Minibinder design against the CcmL/EutN microcompartment protein

The binder covered a surface of CcmL/EutN, a bacterial microcompartment shell protein from Bacillota, made up of an asparagine-rich loop, a helix bearing a tryptophan and aspartates, the loop after it, and part of a nearby helix. The 74-residue binder had three helices and faced the target with the first two.

Target sequence: MKSSLGLIEVSSIPKGIAILDNIIKKVEVDVLKARSICPGKYMILVGGNTSCIRMAVDAANKLGQRFIIKSNVINNLNSQVLSAIKGNIKPQNINALGIIETKNAISSILIADMVWDASEVEIIKIKLGNGVGGKGILAFTGDIASVKNAMEYYKYKKEVHKAIIDQEIITSPNITTINSI

Starting binder sequence: SEEERQVRRARQLLEKIKFAFNRARAESPRLTEEQRRILRQHLESLQRYFRRYPGRFTARERREAQEIRRKVNQ

This is the structural model for those sequences.
């Protein structure tokens, strides 16, 4: 999958499952993740070409109505963010570490795409609901100036600013700290 | 060495610039002002690498950066 990502977070597990089934029957998409997350939410991440992904997200919004917590499309997702979603990240060198916590899981993916695009940073890890109470956790690295630049960029983006719970910058993090992420 | 790390960072930055430019043009024939601002910022950073290490970058790499800069400034 080299194109777009559809992101859907649903406040009802039965509705989420129905949405997933509707999408895969109507539209050609790759299901990257589809599962329940705490507290009683359902997360759907689908990949495919842009027109298919927009159709899938539109169908989800129509079927899910008030149960849609958040839905978005990211056009042409970069491979580093995609790898982080899949859990295939090998950080090489960490000069400064940026850590962001979000209220909903998919907001961390949106921020990851934003900061990668806007700053000279590398995405280290994205946690999506499991083990973090249905929240999102994003970790990224770069020079201190680049990490600070990234932190200032997304704060005011309407798509995500209300979802941010907390953020920290850690300079020259100890290996124990890095491993705890 | 430090020079090798900086040249590698510059090449990664050029690839980021190419990716972001192509993604933006696939969405619309015109870049938004925010897209232009971000791309200009990256291109300025890349130009500093080119000036600092003049013998380390190919003519192709310089042409790719120059062409994107021209289009961003239109």

Every structure and outcome here was predicted computationally, and none was measured. Mutations were always in the binder, and each design was made from, and compared with, the best so far, called the working design.

1. F19R/R37E changed Phe19 in helix 1, which lay against target Asn78 and Trp116, and Arg37 in helix 2, which grazed target Tyr153. The pair was predicted to be deleterious and was dropped. No reliable binding mode emerged. Replacing an aromatic ring with a charge beside the tryptophan may have been costly, but the two mutations could not be separated.

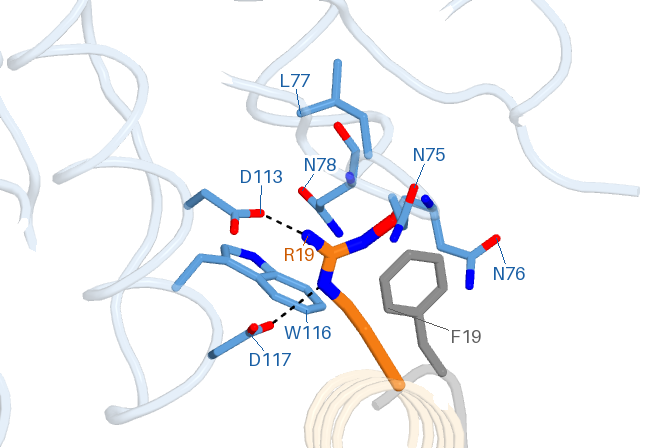
F19R near target Asn78 and Trp116, with the old side chain gray, the new one orange and target residues blue. Throughout, dashed lines are the polar contacts of just the one model drawn; the text counts only contacts that most of the models share.

2. E27H/H42M replaced Glu27 in helix 1, hydrogen-bonded to target Asn75, and His42 in helix 2, which hydrogen-bonded to the backbone of target Asp117 and rested on Ser119. Predicted binding was much weaker, and the binder could not be placed with confidence. Methionine cannot donate histidine's hydrogen bond, though either mutation could have been responsible.

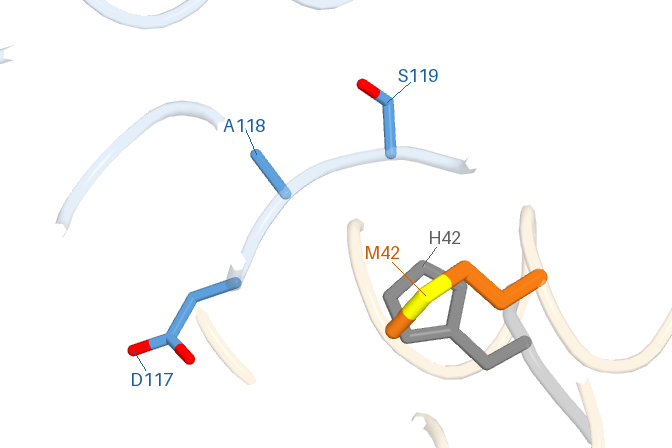
H42M beside target Asp117, Ala118 and Ser119.

3. R69K altered a helix 3 residue with no lasting contact with the target. It was predicted to be neutral and was not kept. Lysine also stayed clear of the target, so preserving the charge away from the interface presumably changed little.

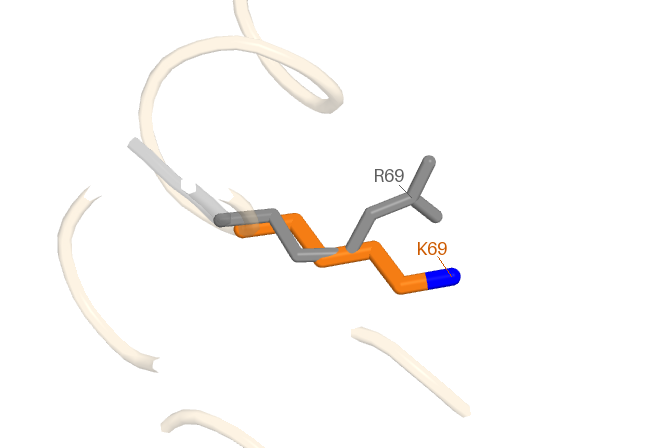
R69K, with no target residue close enough to be drawn.

4. E34K reversed the charge of Glu34 in helix 2, which lay against target Tyr153, hydrogen-bonded to it and formed a salt bridge with target Lys157. This was predicted to be highly damaging. The model settled on no dependable arrangement, probably because an attraction to Lys157 had become a repulsion.

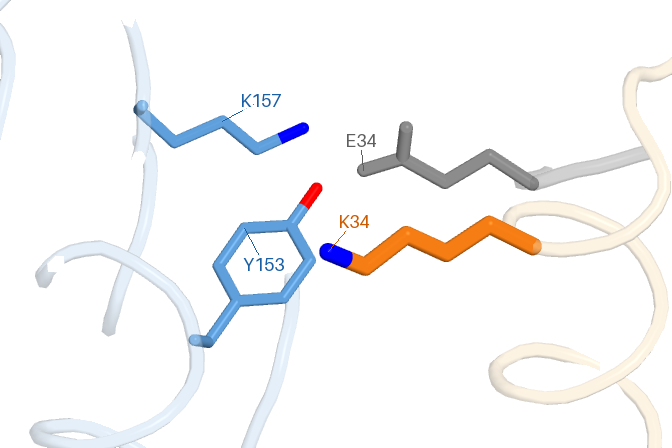
E34K next to target Tyr153 and Lys157.

5. A20I enlarged Ala20 in helix 1, which only just reached target Asp117. The modelled interaction got much stronger, and this became the working design. Ile20 nestled against target Trp116 and Asp117, while binder Glu27 lost its hydrogen bond to target Asn75. The branched hydrophobic side chain likely filled space that alanine had left empty.

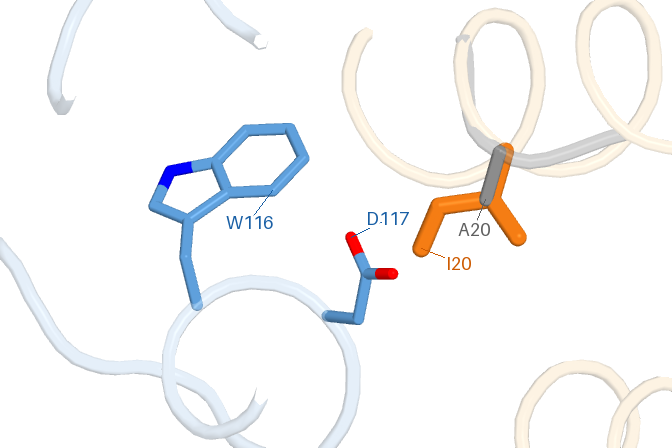
A20I beside target Trp116 and Asp117.

6. K16E changed Lys16 in helix 1, which lay along target Trp116 and hydrogen-bonded to the backbone of Trp116 and Ser119. The mutation was predicted to be very harmful, leaving the binder's position uncertain. Glutamate cannot donate hydrogen bonds to backbone carbonyls, and its charge probably suited this acidic region poorly.

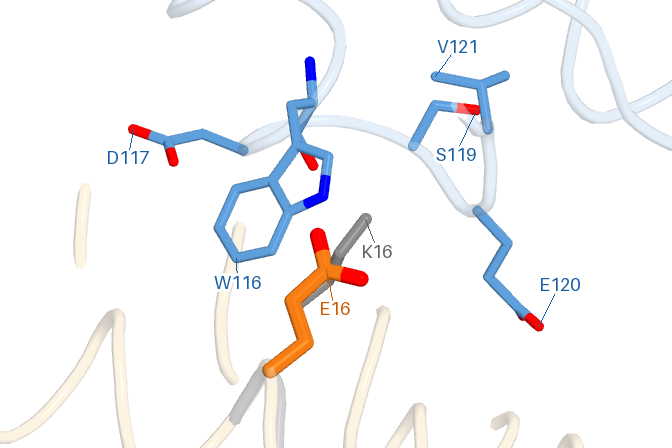
K16E, overlaid on the earlier design's pose, near target Trp116, Ser119 and Glu120.

7. R9A/A26S/R51Q removed Arg9 in helix 1, which formed a salt bridge with target Asp143, and changed Ala26 in helix 1 and Arg51 in helix 2, neither in steady contact with the target. The set was predicted to be beneficial and was carried forward. Ser26 hydrogen-bonded to target Asn76, while Ala9 and Gln51 made no lasting contact. Binder Glu27 regained its bond to target Asn75, and binder Arg23 lost one to the Asn76 backbone. The new bonds to this polar loop may have helped, but no mutation could be credited alone.

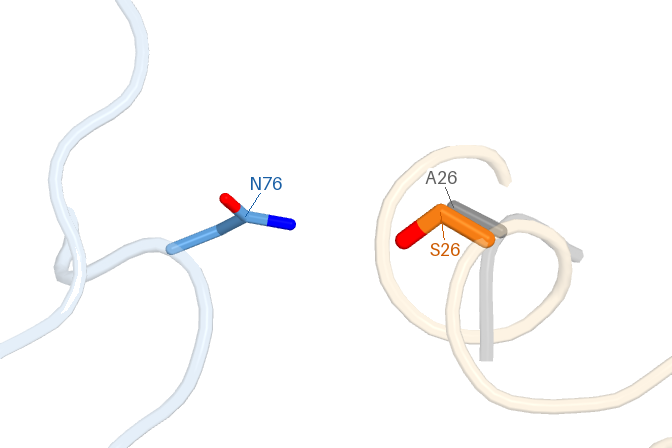
A26S beside target Asn76.

8. K16R/F19R/I20Q replaced the helix 1 residues around target Trp116. Lys16 also bonded to the target backbone, Phe19 touched target Asn78, and Ile20 touched target Asp117. Predicted binding was far weaker, and no trustworthy complex formed. Making this patch more polar plausibly spoiled the packing around the tryptophan.

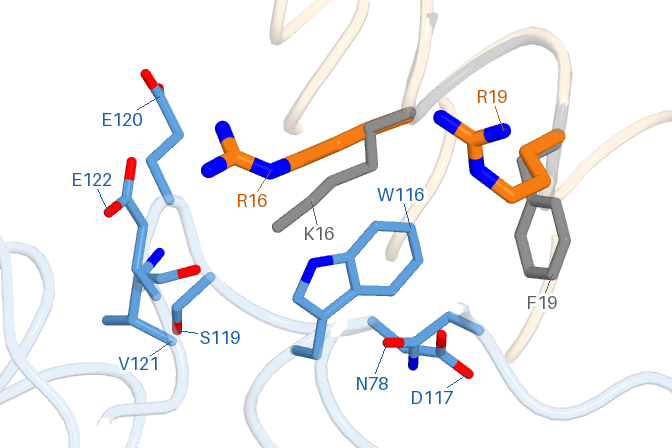
F19R and K16R, overlaid on the earlier design's pose, near target Asn78, Trp116 and Ser119.

9. L13I/K16T/I38L changed Leu13 in helix 1, which rested on target Glu120, the backbone-bonding Lys16, and Ile38 in helix 2, which rested on target Tyr153. The combination was predicted to be strongly deleterious, with no well-defined placement. Threonine was probably too short to reach lysine's partners, although the reshaped hydrophobic residues could also have contributed.

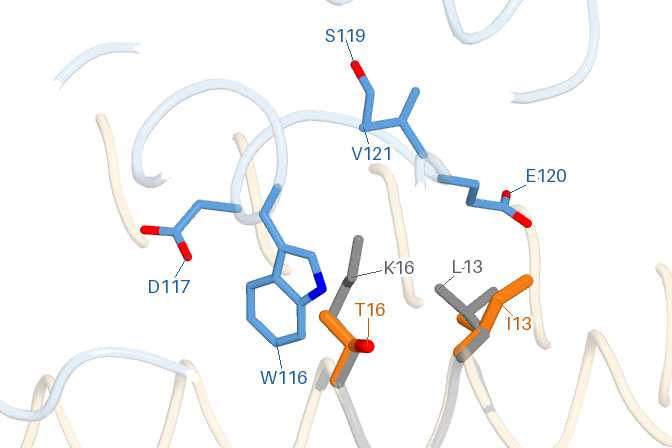
K16T and L13I, overlaid on the earlier design's pose, near target Trp116, Ser119 and Glu120.

10. A10G/Y49R changed Ala10 in helix 1, which had no steady target contact, and Tyr49 in helix 2, which brushed target Glu120. The pair was predicted to be advantageous and entered the working design. Arg49 formed a salt bridge with Glu120, and Gly10 stayed out of contact. The charge pairing was the likelier explanation, though it was not tested alone.

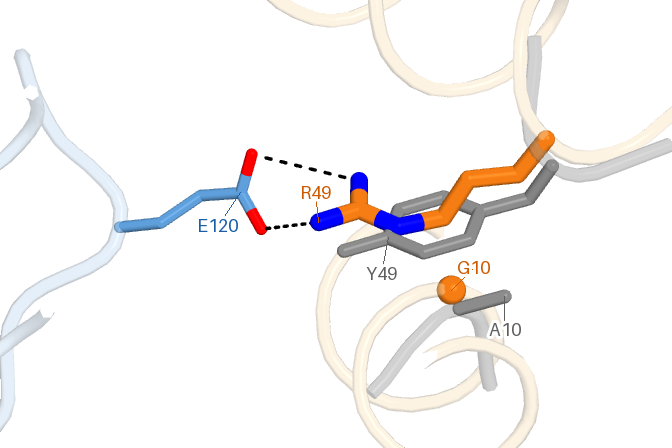
Y49R and A10G, shown with target Glu120.

11. H42R put a longer, charged residue in place of His42, which bonded to the target's Asp117 backbone and touched Ser119. The modelled interaction got much weaker. Arg42 still met Ser119 but lacked the backbone bond, while binder Arg23 recovered its bond to the target's Asn76 backbone. A hydrogen-bond donor apparently needed histidine's reach and geometry here.

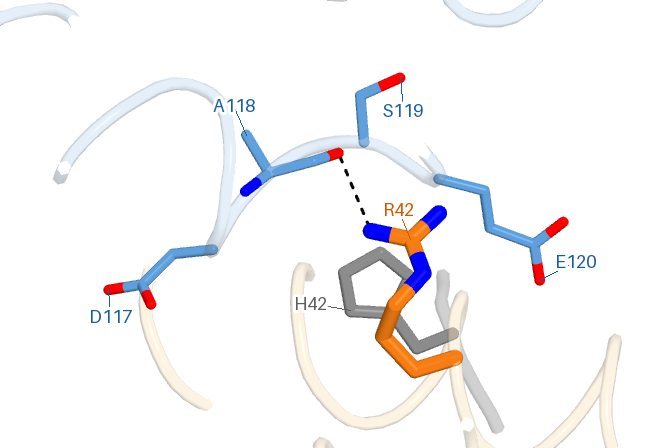
H42R near target Asp117, Ala118, Ser119 and Glu120.

12. F19G/R37V removed the Phe19 ring from target Asn78 and Trp116 and shortened Arg37, which lightly touched target Tyr153. This was predicted to be very damaging. Gly19 only skimmed target Lys2, and Val37 made no steady contact. Lost aromatic packing and glycine's poor helix propensity were plausible causes, but as in design 1, position 37 changed too.

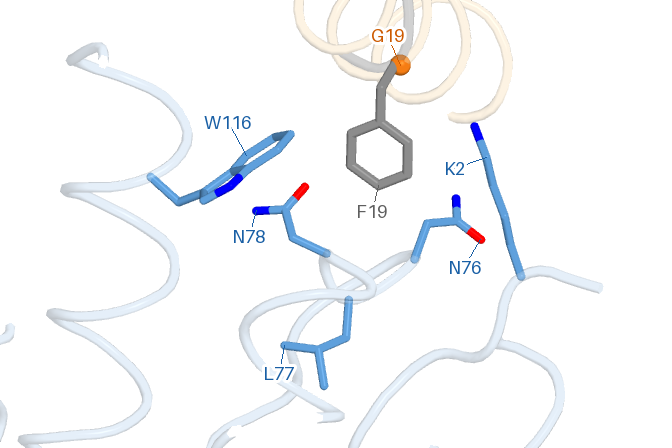
F19G near target Lys2, Asn78 and Trp116.

13. L13F enlarged Leu13, which sat against target Glu120. Predicted binding fell sharply. Phe13 still touched Glu120, but binder Ser45 lost its hydrogen bond to that residue, even as binder Ile20 gained contact with target Trp116 and binder Arg23 bonded to the Asn76 backbone. The ring may have disturbed the fit around Glu120.

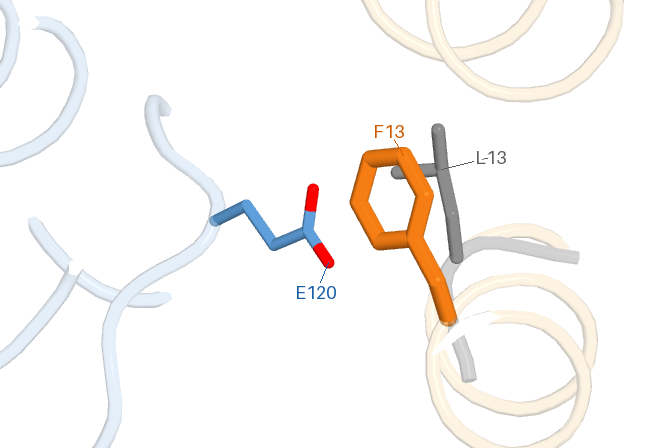
L13F beside target Glu120.

14. H42I placed a branched hydrophobic residue where His42 met the target's Asp117 backbone and Ser119. It was predicted to be highly harmful, and the model found no convincing docking. Like methionine and arginine before it, isoleucine presumably could not reproduce histidine's backbone hydrogen bond.

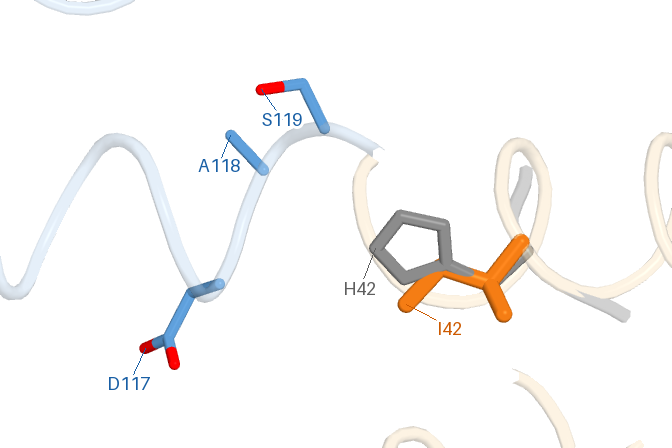
H42I beside target Asp117, Ala118 and Ser119.

15. A9V/I20Y/R49Y changed Ala9, by then just touching target Glu120, Ile20, which lay against target Asp117, and Arg49, salt-bridged to Glu120. The modelled interaction became far weaker. Val9 had no steady contact, Tyr20 still met Asp117, and Tyr49 merely brushed Glu120; binder Arg23 again bonded to the target's Asn76 backbone. The lost salt bridge and extra bulk at position 20 were both possible causes.

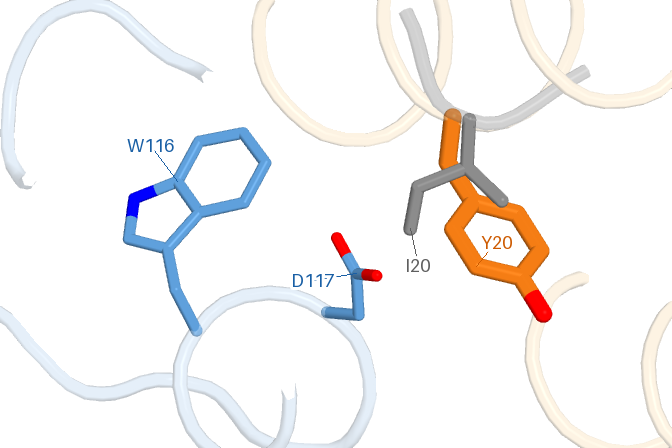
I20Y near target Trp116 and Asp117.

16. L13M/R23S/E34D changed Leu13, against target Glu120; Arg23 in helix 1, which touched target Asn76 and formed salt bridges with Asp113 and Asp117; and Glu34, paired with target Tyr153 and Lys157. The set was predicted to be severely deleterious. Met13 and Asp34 kept their predecessors' contacts, but Ser23 retained only Asn76. Binder Ser45 lost its bond to target Glu120, while binder Phe19 and Ile38 gained contact with target Asn76 and Ala118, respectively. The missing salt bridges seemed the likeliest cause, though this was not isolated.

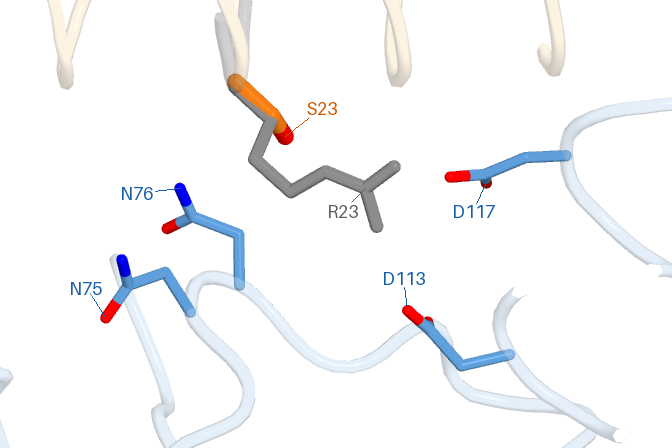
R23S near target Asn76, Asp113 and Asp117.

The best overall was design 10, carrying R9A/A10G/A20I/A26S/Y49R/R51Q. Its predicted binding was much stronger than the starting binder's, and its interface was modelled with confidence.

Final binder sequence: SEEERQVRAGRQLLEKIKFIFNRARSESPRLTEEQRRILRQHLESLQRRFQRYPGRFTARERREAQEIRRKVNQ

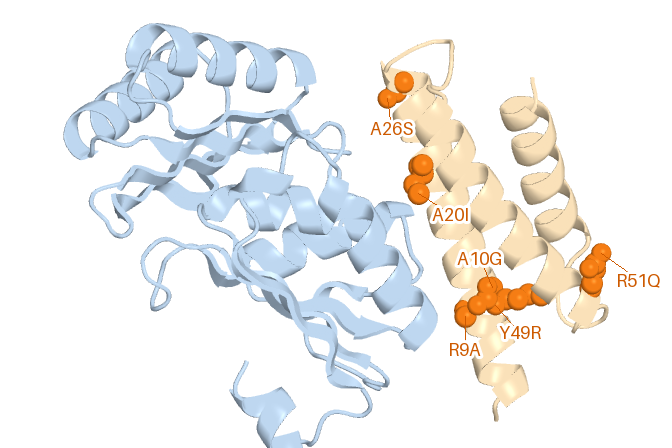
The final complex, with the target pale blue, the binder pale orange and side chains that differ from the start as orange spheres.

On binder helix 1, the predictions favored lysine at 16 for the target's Trp116 and Ser119 backbone, isoleucine at 20 against target Asp117, and leucine at 13 beside target Glu120. With evidence only from combined mutations, they also favored an aromatic ring at 19 against target Trp116 and arginine at 23 for target Asp113 and Asp117. Binder Glu27 added a hydrogen bond to target Asn75.

On helix 2, they favored an acid at 34 facing target Tyr153 and Lys157, histidine at 42 for the target's Asp117 backbone, and probably arginine at 49, which joined binder Ser45 in holding target Glu120. Binder Ile38 covered target Tyr153, and binder Gln41 bonded to target Asn149 and the Ala118 backbone. The predictions argued against reversing the charge at 16 or 34, replacing His42, putting a bulky ring at 13, or stripping the hydrophobic cover from target Trp116.